# Designing an antibody Fv against a PadR family regulator

The target is a PadR family transcriptional regulator.

Target sequence: MAIHDGDLELLLLTLLEGTERYGLDLAKELRGMTGGDVDLNAGTLYPALHRMEKRGWLTSDARPSPRGGHAMRYYRLSDEGGQALNAKRDAYRKWHTGLTERWGNR

Starting Fv, with VH and VL each numbered sequentially: VH: QVQLVQSGAEVKKPGASVKVSCKASGYTFTRYYMHWVRQAPGQRPEWMGWIDPKSGETKYSQKFQDRVNLTRDTSASTVFMELINLRFEDTAIYYCIRNPHGAPWGQGTLVTVSS VL: EIVLTQSPLSLPVTLGQPASISCRSSQDLLDSDQSNALNWFQQRPGQSPRRLIYKADIRDSGVPDRFSGSGSGTDFTLRISRVEAEDIGVYYCMQDLKFPLTFGQGTRLEIK

Backbone model:
């Protein structure tokens, strides 16, 4: 299923609200949250995360791996990301209300 | 405004130990890892280790692992770095750094080892 | 551990002119997320270091847009498009691909 960048951004911001997650966990959570409809590979997920970081909505940092080797990178919302989430969530709720009212009147 | 305020400068003799504190304010202390880095005069910064303030878990650079101990007091929002068996080459400014991203670093604590 | 080598170590510049600083890594810094684990720090005289750039090309919040980072793999560049007096200090690259985190030697930027 193709997903627009704005919808993916809302999903990722939502998954990071009040928590932090590793990239692989984000892919897993997206799949679970959408019932399998959003099943992203690394080639789609990480560029979206990178763009959101450049926009200032996310931060990421390396943590030592318990096994050694490559650091594990986790993501969290910035303050600006929290504000973006609130704005996007409010817009989505307005859309949902408008659509469901018309569908209920059919 | 996020702040990391470190304890004051220390002068120590070789073989002694030092314990530097780093008090955090302006954010939820347990949500961010704390790193420690030192910088000898005219030298590049050198990573010493990190602590997860929530769990107390630590990881140390191999160079320091036998001599450094990181602890925290969550009720005081404070991390401590202890370095034992001090040598002349341990003379440096010691910094605490909130993870993620590099703002802010603490103001630094000069530790001078001299006889 | 990963060694970072900066050049030049001393960089005199004229105000308003561009400056470029190079960092070479002993190992490829490409991470599993297809980003480069290379960061740039600024240390003004008498101050703590401040991160300017992470993942090779992402500017930290509040960093002026005259600072930019580029490069991949083992070769990276920090560029200042127009040097200002407040840019005086020492610049370090740092890798966070593997622990221990390691820094370059530093490049001292001075005004001619």
């Amino acid at each position: 299923m193709a997903i627009h960048d704005g919808d993916l951004e809302l999903l990722l911001l939502t998954l990071l609200e009040g928590t932090e997650r590793y990239g692989l966990d984000l892919a897993k959570e997206l799949r679970g949250m959408t019932g399998g409809d959003v099943d992203l590979n690394a080639g789609t997920l990480y560029p979206a995360l990178h763009r959101m970081e450049k926009r200032g909505w996310l931060t990421s940092d390396a943590r030592p791996s318990p096994r050694g080797g490559h650091a594990m990178r986790y993501y969290r919302l910035s303050d600006e990301g929290g504000q973006a989430l609130n704005a996007k969530r409010d817009a989505y709720r307005k859309w949902h209300t408008g659509l469901t009212e018309r569908w209920g009147n059919r | 405004q996020v702040q990391l305020v470190q304890s004051g400068a220390e002068v120590k003799k070789p073989g002694a130990s030092v314990k530097v504190s780093c008090k955090a304010s302006g954010y939820t202390f347990t949500r961010y890892y704390m790193h420690w880095v030192r910088q000898a005069p005219g030298q590049r910064p050198e990573w010493m280790g990190w602590i997860d303030p929530k769990s107390g878990e630590t990881k140390y650079s191999q160079k320091f692992q036998d001599r450094v101990n990181l602890t925290r007091d969550t009720s005081a929002s404070t991390v401590f770095m202890e370095l034992i068996n001090l040598r002349f080459e341990d003379t440096a400014i010691y910094y605490c750094i909130r993870n993620p991203h590099g703002a802010p670093w603490g103001q630094g604590t000069l530790v001078t080892v001299s006889s | 551990e990963i060694v970072l080598t900066q050049s030049p170590l001393s960089l005199p510049v004229t105000l308003g002119q561009p400056a470029s600083i190079s960092c070479r890594s002993s190992q490829d810094l490409l991470d599993s997320d297809q980003s480069n684990a290379l960061n740039w720090f600024q240390q003004r005289p008498g101050q703590s270091p401040r991160r300017l750039i992470y993942k090779a090309d992402i500017r930290d919040s509040g960093v002026p847009d005259r600072f930019s980072g580029s490069g991949s793999g083992t070769d990276f560049t920090l560029r200042i498009s127009r040097v200002e007096a407040e840019d005086i200090g020492v610049y370090y690259c740092m890798q966070d691909l593997k622990f221990p985190l390691t820094f370059g030697q530093g490049t001292r930027l001075e005004i001619k």

All structures and binding outcomes here are computer predictions, not laboratory measurements.

## The VH loops and nearby VL positions

What happens when VH Y33L replaces a CDR-H1 tyrosine with leucine?

Prediction: The change is predicted to be deleterious. VH Tyr33 lies against target Arg63 and hydrogen-bonds to it. Leucine has neither the hydroxyl nor the flat ring that suits an arginine neighbour, which may explain the loss, although the variant cannot be placed reliably on the target. The starting Fv remains the working design.

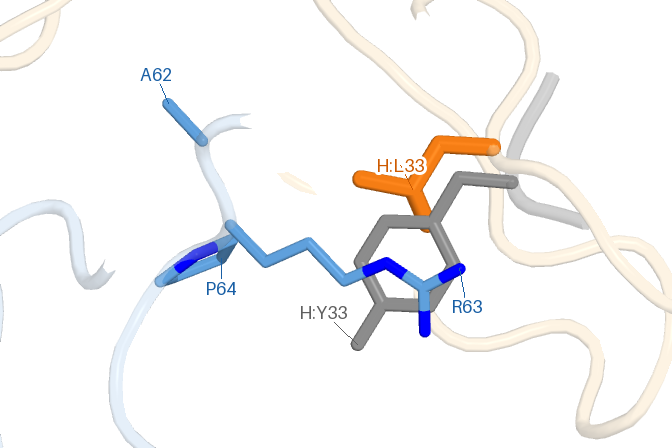
VH Y33L near target Ala62, Arg63 and Pro64, with the old side chain gray, the new one orange and target residues blue. Dashes in these pictures mark polar contacts in a single prediction; the text follows the consensus of the predictions, so the two can differ.

How does VH R31K, which exchanges one positive side chain for another, fare?

Prediction: Lysine is predicted to be deleterious, so arginine stays. VH Arg31 hydrogen-bonds through its backbone to target Arg76, despite their like charges. Lysine keeps both backbone and charge, so these contacts do not explain the result, and the variant gives no dependable structure to inspect.

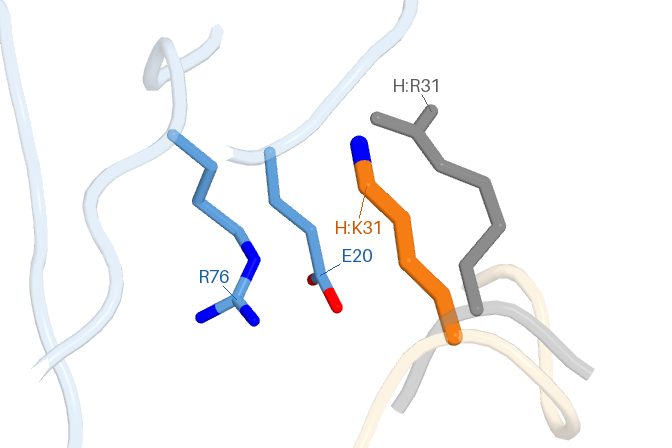
VH R31K beside target Glu20 and Arg76.

What is the joint effect of VL Y54L, D57S and F99L?

Prediction: Together they are predicted to be deleterious, and none is kept. VL Tyr54 in the framework and Asp57 in CDR-L2 only graze the target, while Phe99 in CDR-L3 nestles among target Ala62, Arg63, Pro64 and Ala71. Losing that ring is a plausible cost, but the new arrangement is uncertain and no single change can be blamed.

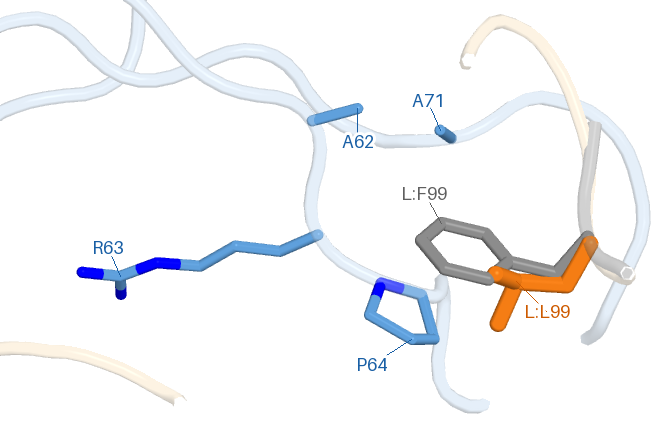
VL F99L laid onto the earlier design's pose, with target Ala62, Arg63, Pro64 and Ala71.

What does a negative charge in CDR-H3, from VH P100E, do?

Prediction: This design is predicted to be deleterious. VH Pro100 rests against target Asp61, and with glutamate no clear binding arrangement emerges. Repulsion between the two carboxylates is a reasonable inference. The working design is unchanged.

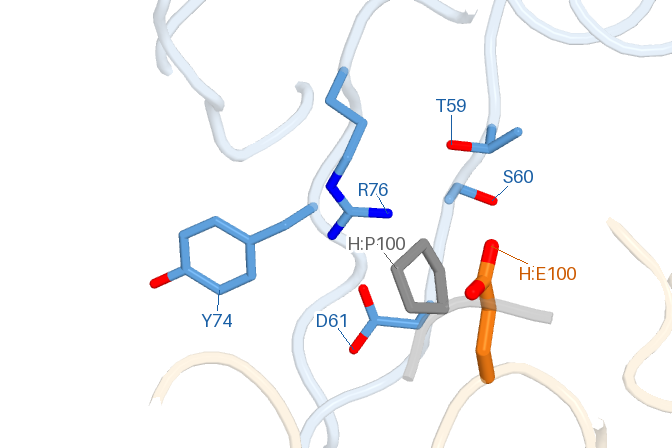
VH P100E near target Thr59, Ser60, Asp61 and Arg76.

## The VL loops around target Tyr75 and His50

How does the interface respond to VL S35N in CDR-L1?

Prediction: Asparagine is predicted to be beneficial and enters the working design. VL Ser35 has no consistent contact, whereas the longer Asn35 hydrogen-bonds to target Tyr75. Nearby, VL Asp33 gains a hydrogen bond to target Tyr46 and loses its salt bridge with Arg73, so the benefit may reflect a wider adjustment of the loop.

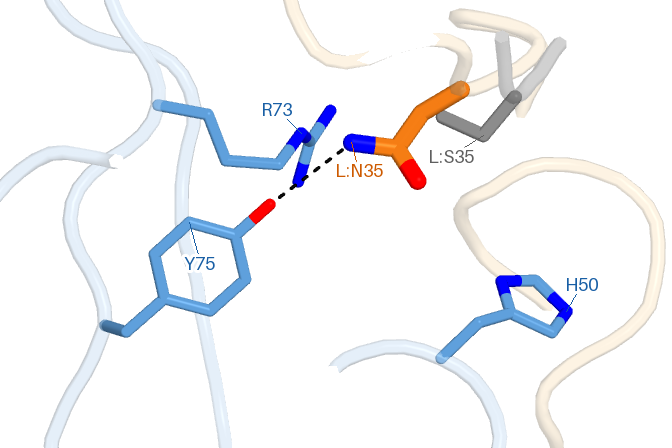
VL S35N with target His50, Arg73 and Tyr75.

What follows when VL D57A trims a CDR-L2 side chain to a methyl group?

Prediction: The effect is predicted to be deleterious, and aspartate is retained. In the working design, VL Asp57 now hydrogen-bonds to target His50. Alanine's side chain cannot do this, a likely reason for the setback, though the modelled complex is too uncertain to confirm it.

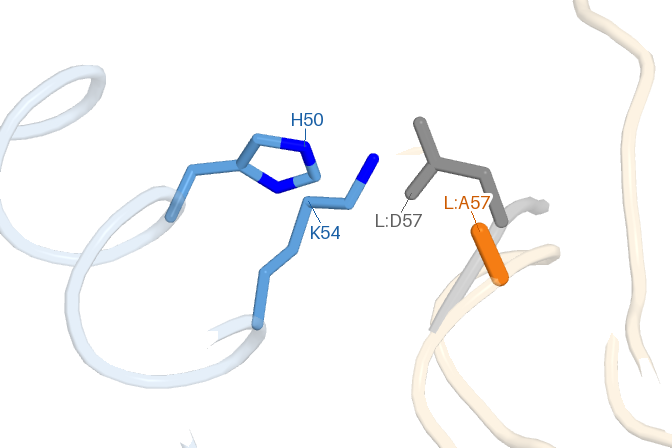
VL D57A beside target His50 and Lys54.

What if VL N35D turns the CDR-L1 amide into a carboxylate?

Prediction: Aspartate is predicted to be strongly deleterious and is not adopted. VL Asn35 hydrogen-bonds to target Tyr75, while the similarly shaped Asp35 leaves the Fv without a credible placement. Target Arg73 might seem to invite an acid, but the loop already carries VL Asp31 and Asp33. Another carboxylate may crowd in too much charge, or be costly to remove from water.

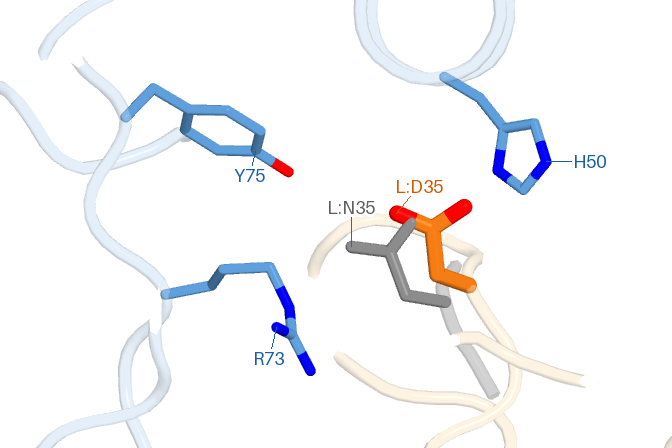
VL N35D with target His50, Arg73 and Tyr75.

## CDR-H3, CDR-L3 and the neighbouring CDR-L1

How do VH H101P, VL N35A and VL K98F behave in combination?

Prediction: The combination is predicted to be strongly beneficial, and all three changes are carried forward. VH position 101 makes no lasting contact as either histidine or proline. VL Ala35 gives up the hydrogen bond to target Tyr75 and sits against Arg73. Where VL Lys98 touches target His70, Phe98 covers both Gly69 and His70. VL Gln34 also meets target Ala42, while VL Asp33 loses its bond to target Tyr46.

Broader aromatic packing, a closer fit in CDR-L1 or a stiffer CDR-H3 could each contribute, but this design cannot separate them.

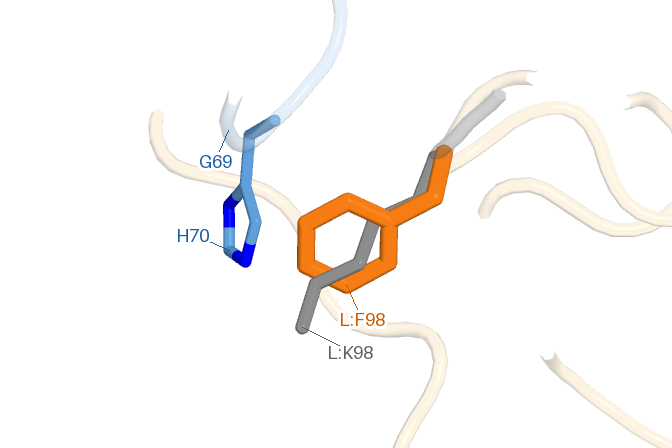
VL K98F beside target Gly69 and His70.

What does VH P100T do, with proline now at the next position?

Prediction: Threonine is predicted to be beneficial and joins the working design. VH Pro100 contacts target Asp61, and Thr100 extends that packing to Ser60. The backbone hydrogen bond from VH Arg31 to target Arg76, seen in the starting Fv, also returns. A small, uncharged polar residue seems to suit this surface, adding contact without the repulsion suspected for glutamate.

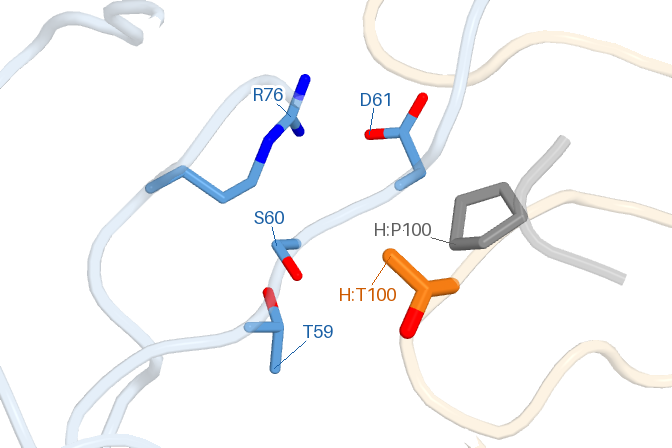
VH P100T near target Thr59, Ser60, Asp61 and Arg76.

What comes of making VH N99D, VH T100E and VL Q34G at once?

Prediction: This set is predicted to be strongly deleterious and is dropped. In the working design, VH Asn99 hydrogen-bonds to target Asp61, VH Thr100 touches target Ser60 and Asp61, and VL Gln34 now leans on target Tyr46. The variant's contacts cannot be read with confidence. Two acids facing Asp61 would probably repel it, consistent with VH P100E, but glycine could also cost packing and loosen CDR-L1.

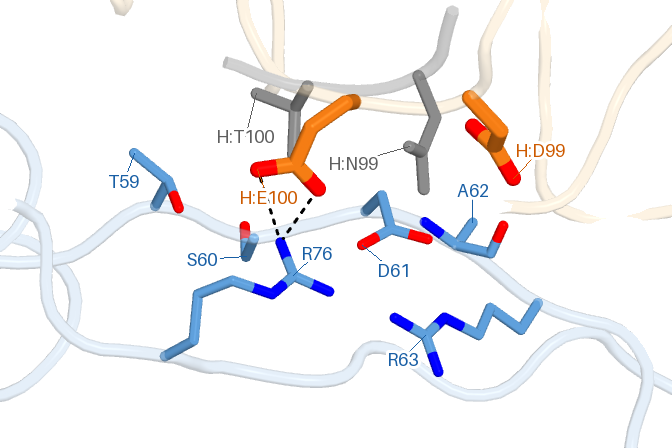
VH N99D and T100E with target residues Thr59 to Arg63 and Arg76.

What happens when VL D96N replaces a CDR-L3 acid with its amide?

Prediction: The change is predicted to be strongly deleterious, so aspartate stays. VL Asp96 fits against target Ala62 and forms a salt bridge with Arg73, but Asn96 only brushes them. The Fv shifts: VH Thr30 and Arg31 find new contacts along target Arg76 to Ser78, while VH Tyr32 and Trp50 lose their packing on target Arg76 and Pro64, respectively. The charge pair appears to help orient the whole Fv.

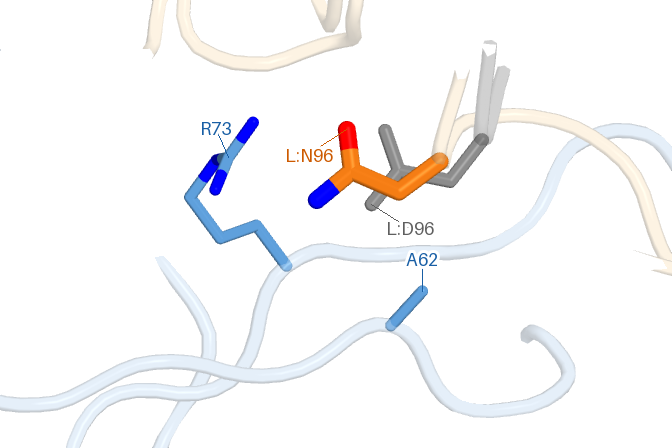
VL D96N beside target Ala62 and Arg73.

How does a hydrophobic residue at that position, VL D96L, compare with the working design?

Prediction: Leucine is predicted to be deleterious and is also set aside. It lacks the salt bridge to target Arg73 and only skims Ala62 and Ala71. The Fv moves again, losing the same VH packing while VH Thr28 and Thr30 hydrogen-bond to target Asp79 and Arg76, respectively. Both replacements point to a need for the negative charge, though the contacts do not explain why asparagine costs more.

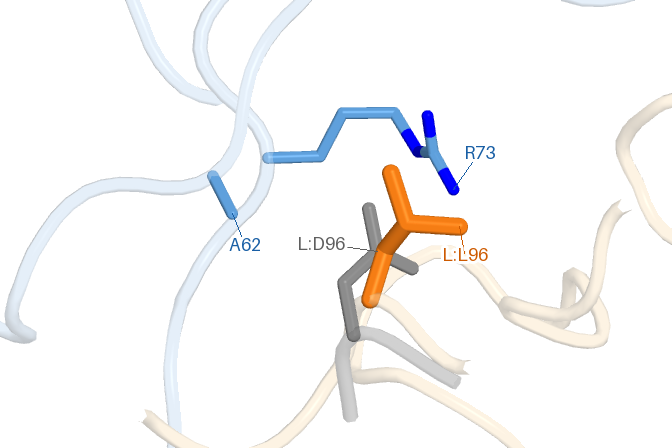
VL D96L beside target Ala62 and Arg73.

## VL contacts with the target's helices and loop

What is the effect of VL Q34R, which adds a positive charge to CDR-L1?

Prediction: Arginine is predicted to be neutral, and the working design keeps glutamine. VL Gln34 rests on target Tyr46, whereas Arg34 rests on Ala42. Elsewhere, the backbone of VL Asp57 loses its hydrogen bond to target Lys54. Position 34 seems to accept either long polar side chain, trading one packing partner for another.

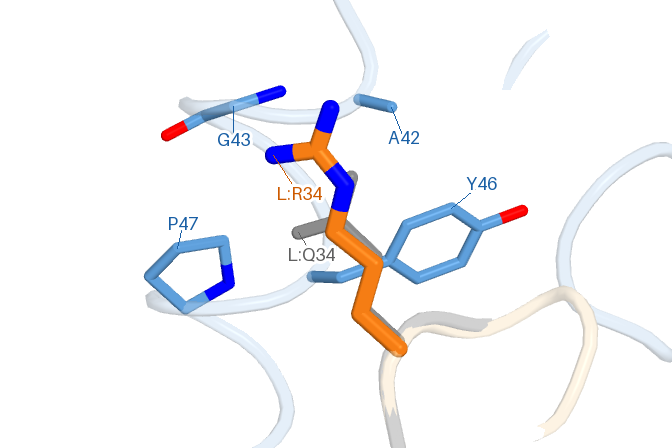
VL Q34R near target Ala42, Gly43, Tyr46 and Pro47.

How does CDR-L2 respond to the hydroxyl side chain of VL D57T?

Prediction: This change is predicted to be deleterious and is not kept. By now VL Asp57 hydrogen-bonds to target His50 and engages target Lys54 through both a salt bridge and its own backbone. Thr57 holds no stable contact, and the Fv shifts, losing the VH Tyr32 and Trp50 packing as CDR-H1 bonds to target Leu77 and Asp79. Taken with the alanine result, this suggests that the helix favors a carboxylate here.

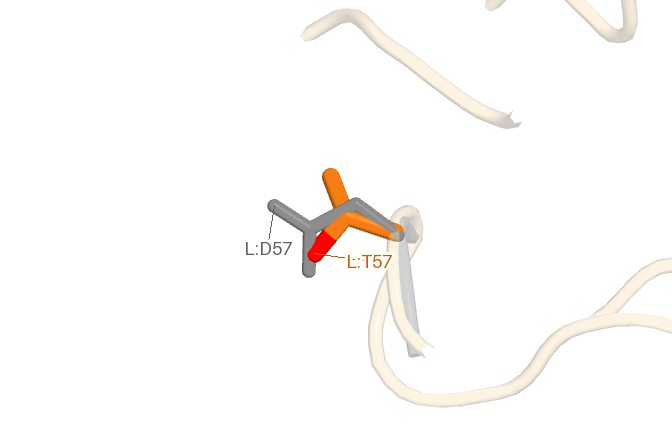
VL D57T with the old binder laid onto the new pose and no target residue close enough to be drawn.

What does VL F99M do by exchanging a ring for a flexible hydrophobic chain?

Prediction: Methionine is predicted to be deleterious, so phenylalanine remains. VL Phe99 spans target Arg63, Pro64 and Ala71, while Met99 reaches only Pro64. VH Lys59 also loses contact with target Pro64, and VL Asp96 loses its salt bridge to target Arg73. New contacts from VH Pro101 to target Thr59 and from VL Asp33 to target Tyr46 apparently do not compensate. The broad, rigid ring may brace its neighbours, which would also fit the earlier design containing VL F99L.

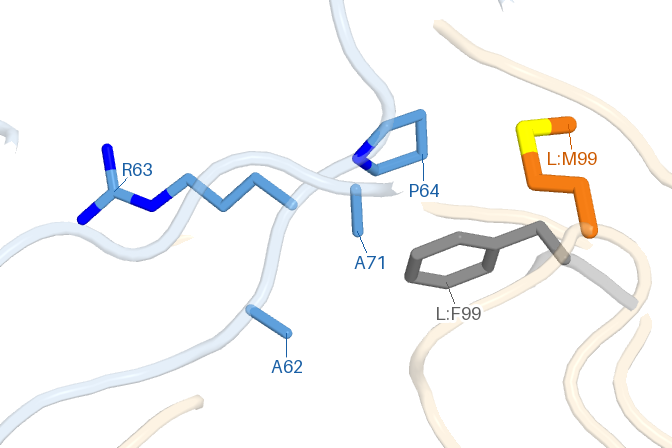
VL F99M with target Ala62, Arg63, Pro64 and Ala71.

## The interface as a whole

The best design carries VH P100T and H101P with VL S35A and K98F. Relative to the starting Fv, these changes together are predicted to be strongly beneficial.

Final sequence: VH: QVQLVQSGAEVKKPGASVKVSCKASGYTFTRYYMHWVRQAPGQRPEWMGWIDPKSGETKYSQKFQDRVNLTRDTSASTVFMELINLRFEDTAIYYCIRNTPGAPWGQGTLVTVSS VL: EIVLTQSPLSLPVTLGQPASISCRSSQDLLDSDQANALNWFQQRPGQSPRRLIYKADIRDSGVPDRFSGSGSGTDFTLRISRVEAEDIGVYYCMQDLFFPLTFGQGTRLEIK

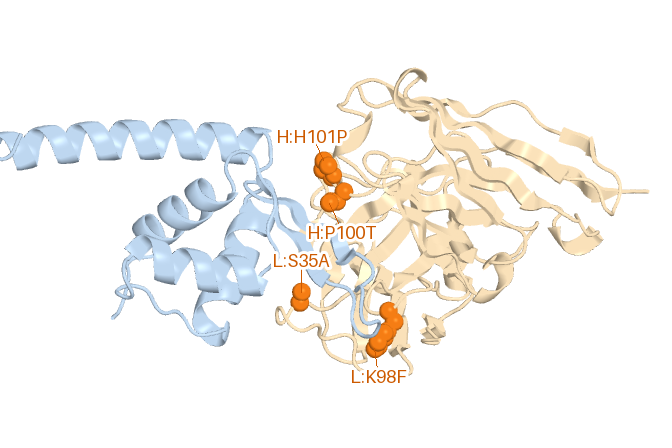
The final complex, with the target pale blue, the binder pale orange and side chains that differ from the start as orange spheres.

The predictions favor acids that meet specific partners: VL Asp96 against target Arg73, and VL Asp57 against target His50 and Lys54. They also favor aromatic rings along the target stretch from Arg63 to Ala71, especially VH Tyr33 and VL Phe99. VL Phe98 fits that pattern, but its benefit is seen only together with VL Ala35 and VH Pro101.

Opposite target Ser60 and Asp61, the preferred residues are compact and uncharged, with threonine at VH 100 beside the retained Asn99. Arginine is favored over lysine at VH 31, while VL 34 accepts glutamine or arginine. The predictions argue against adding acids at VL 35 or VH 100, removing them at VL 57 or VL 96, and replacing the rings at VH 33 or VL 99 with aliphatic chains.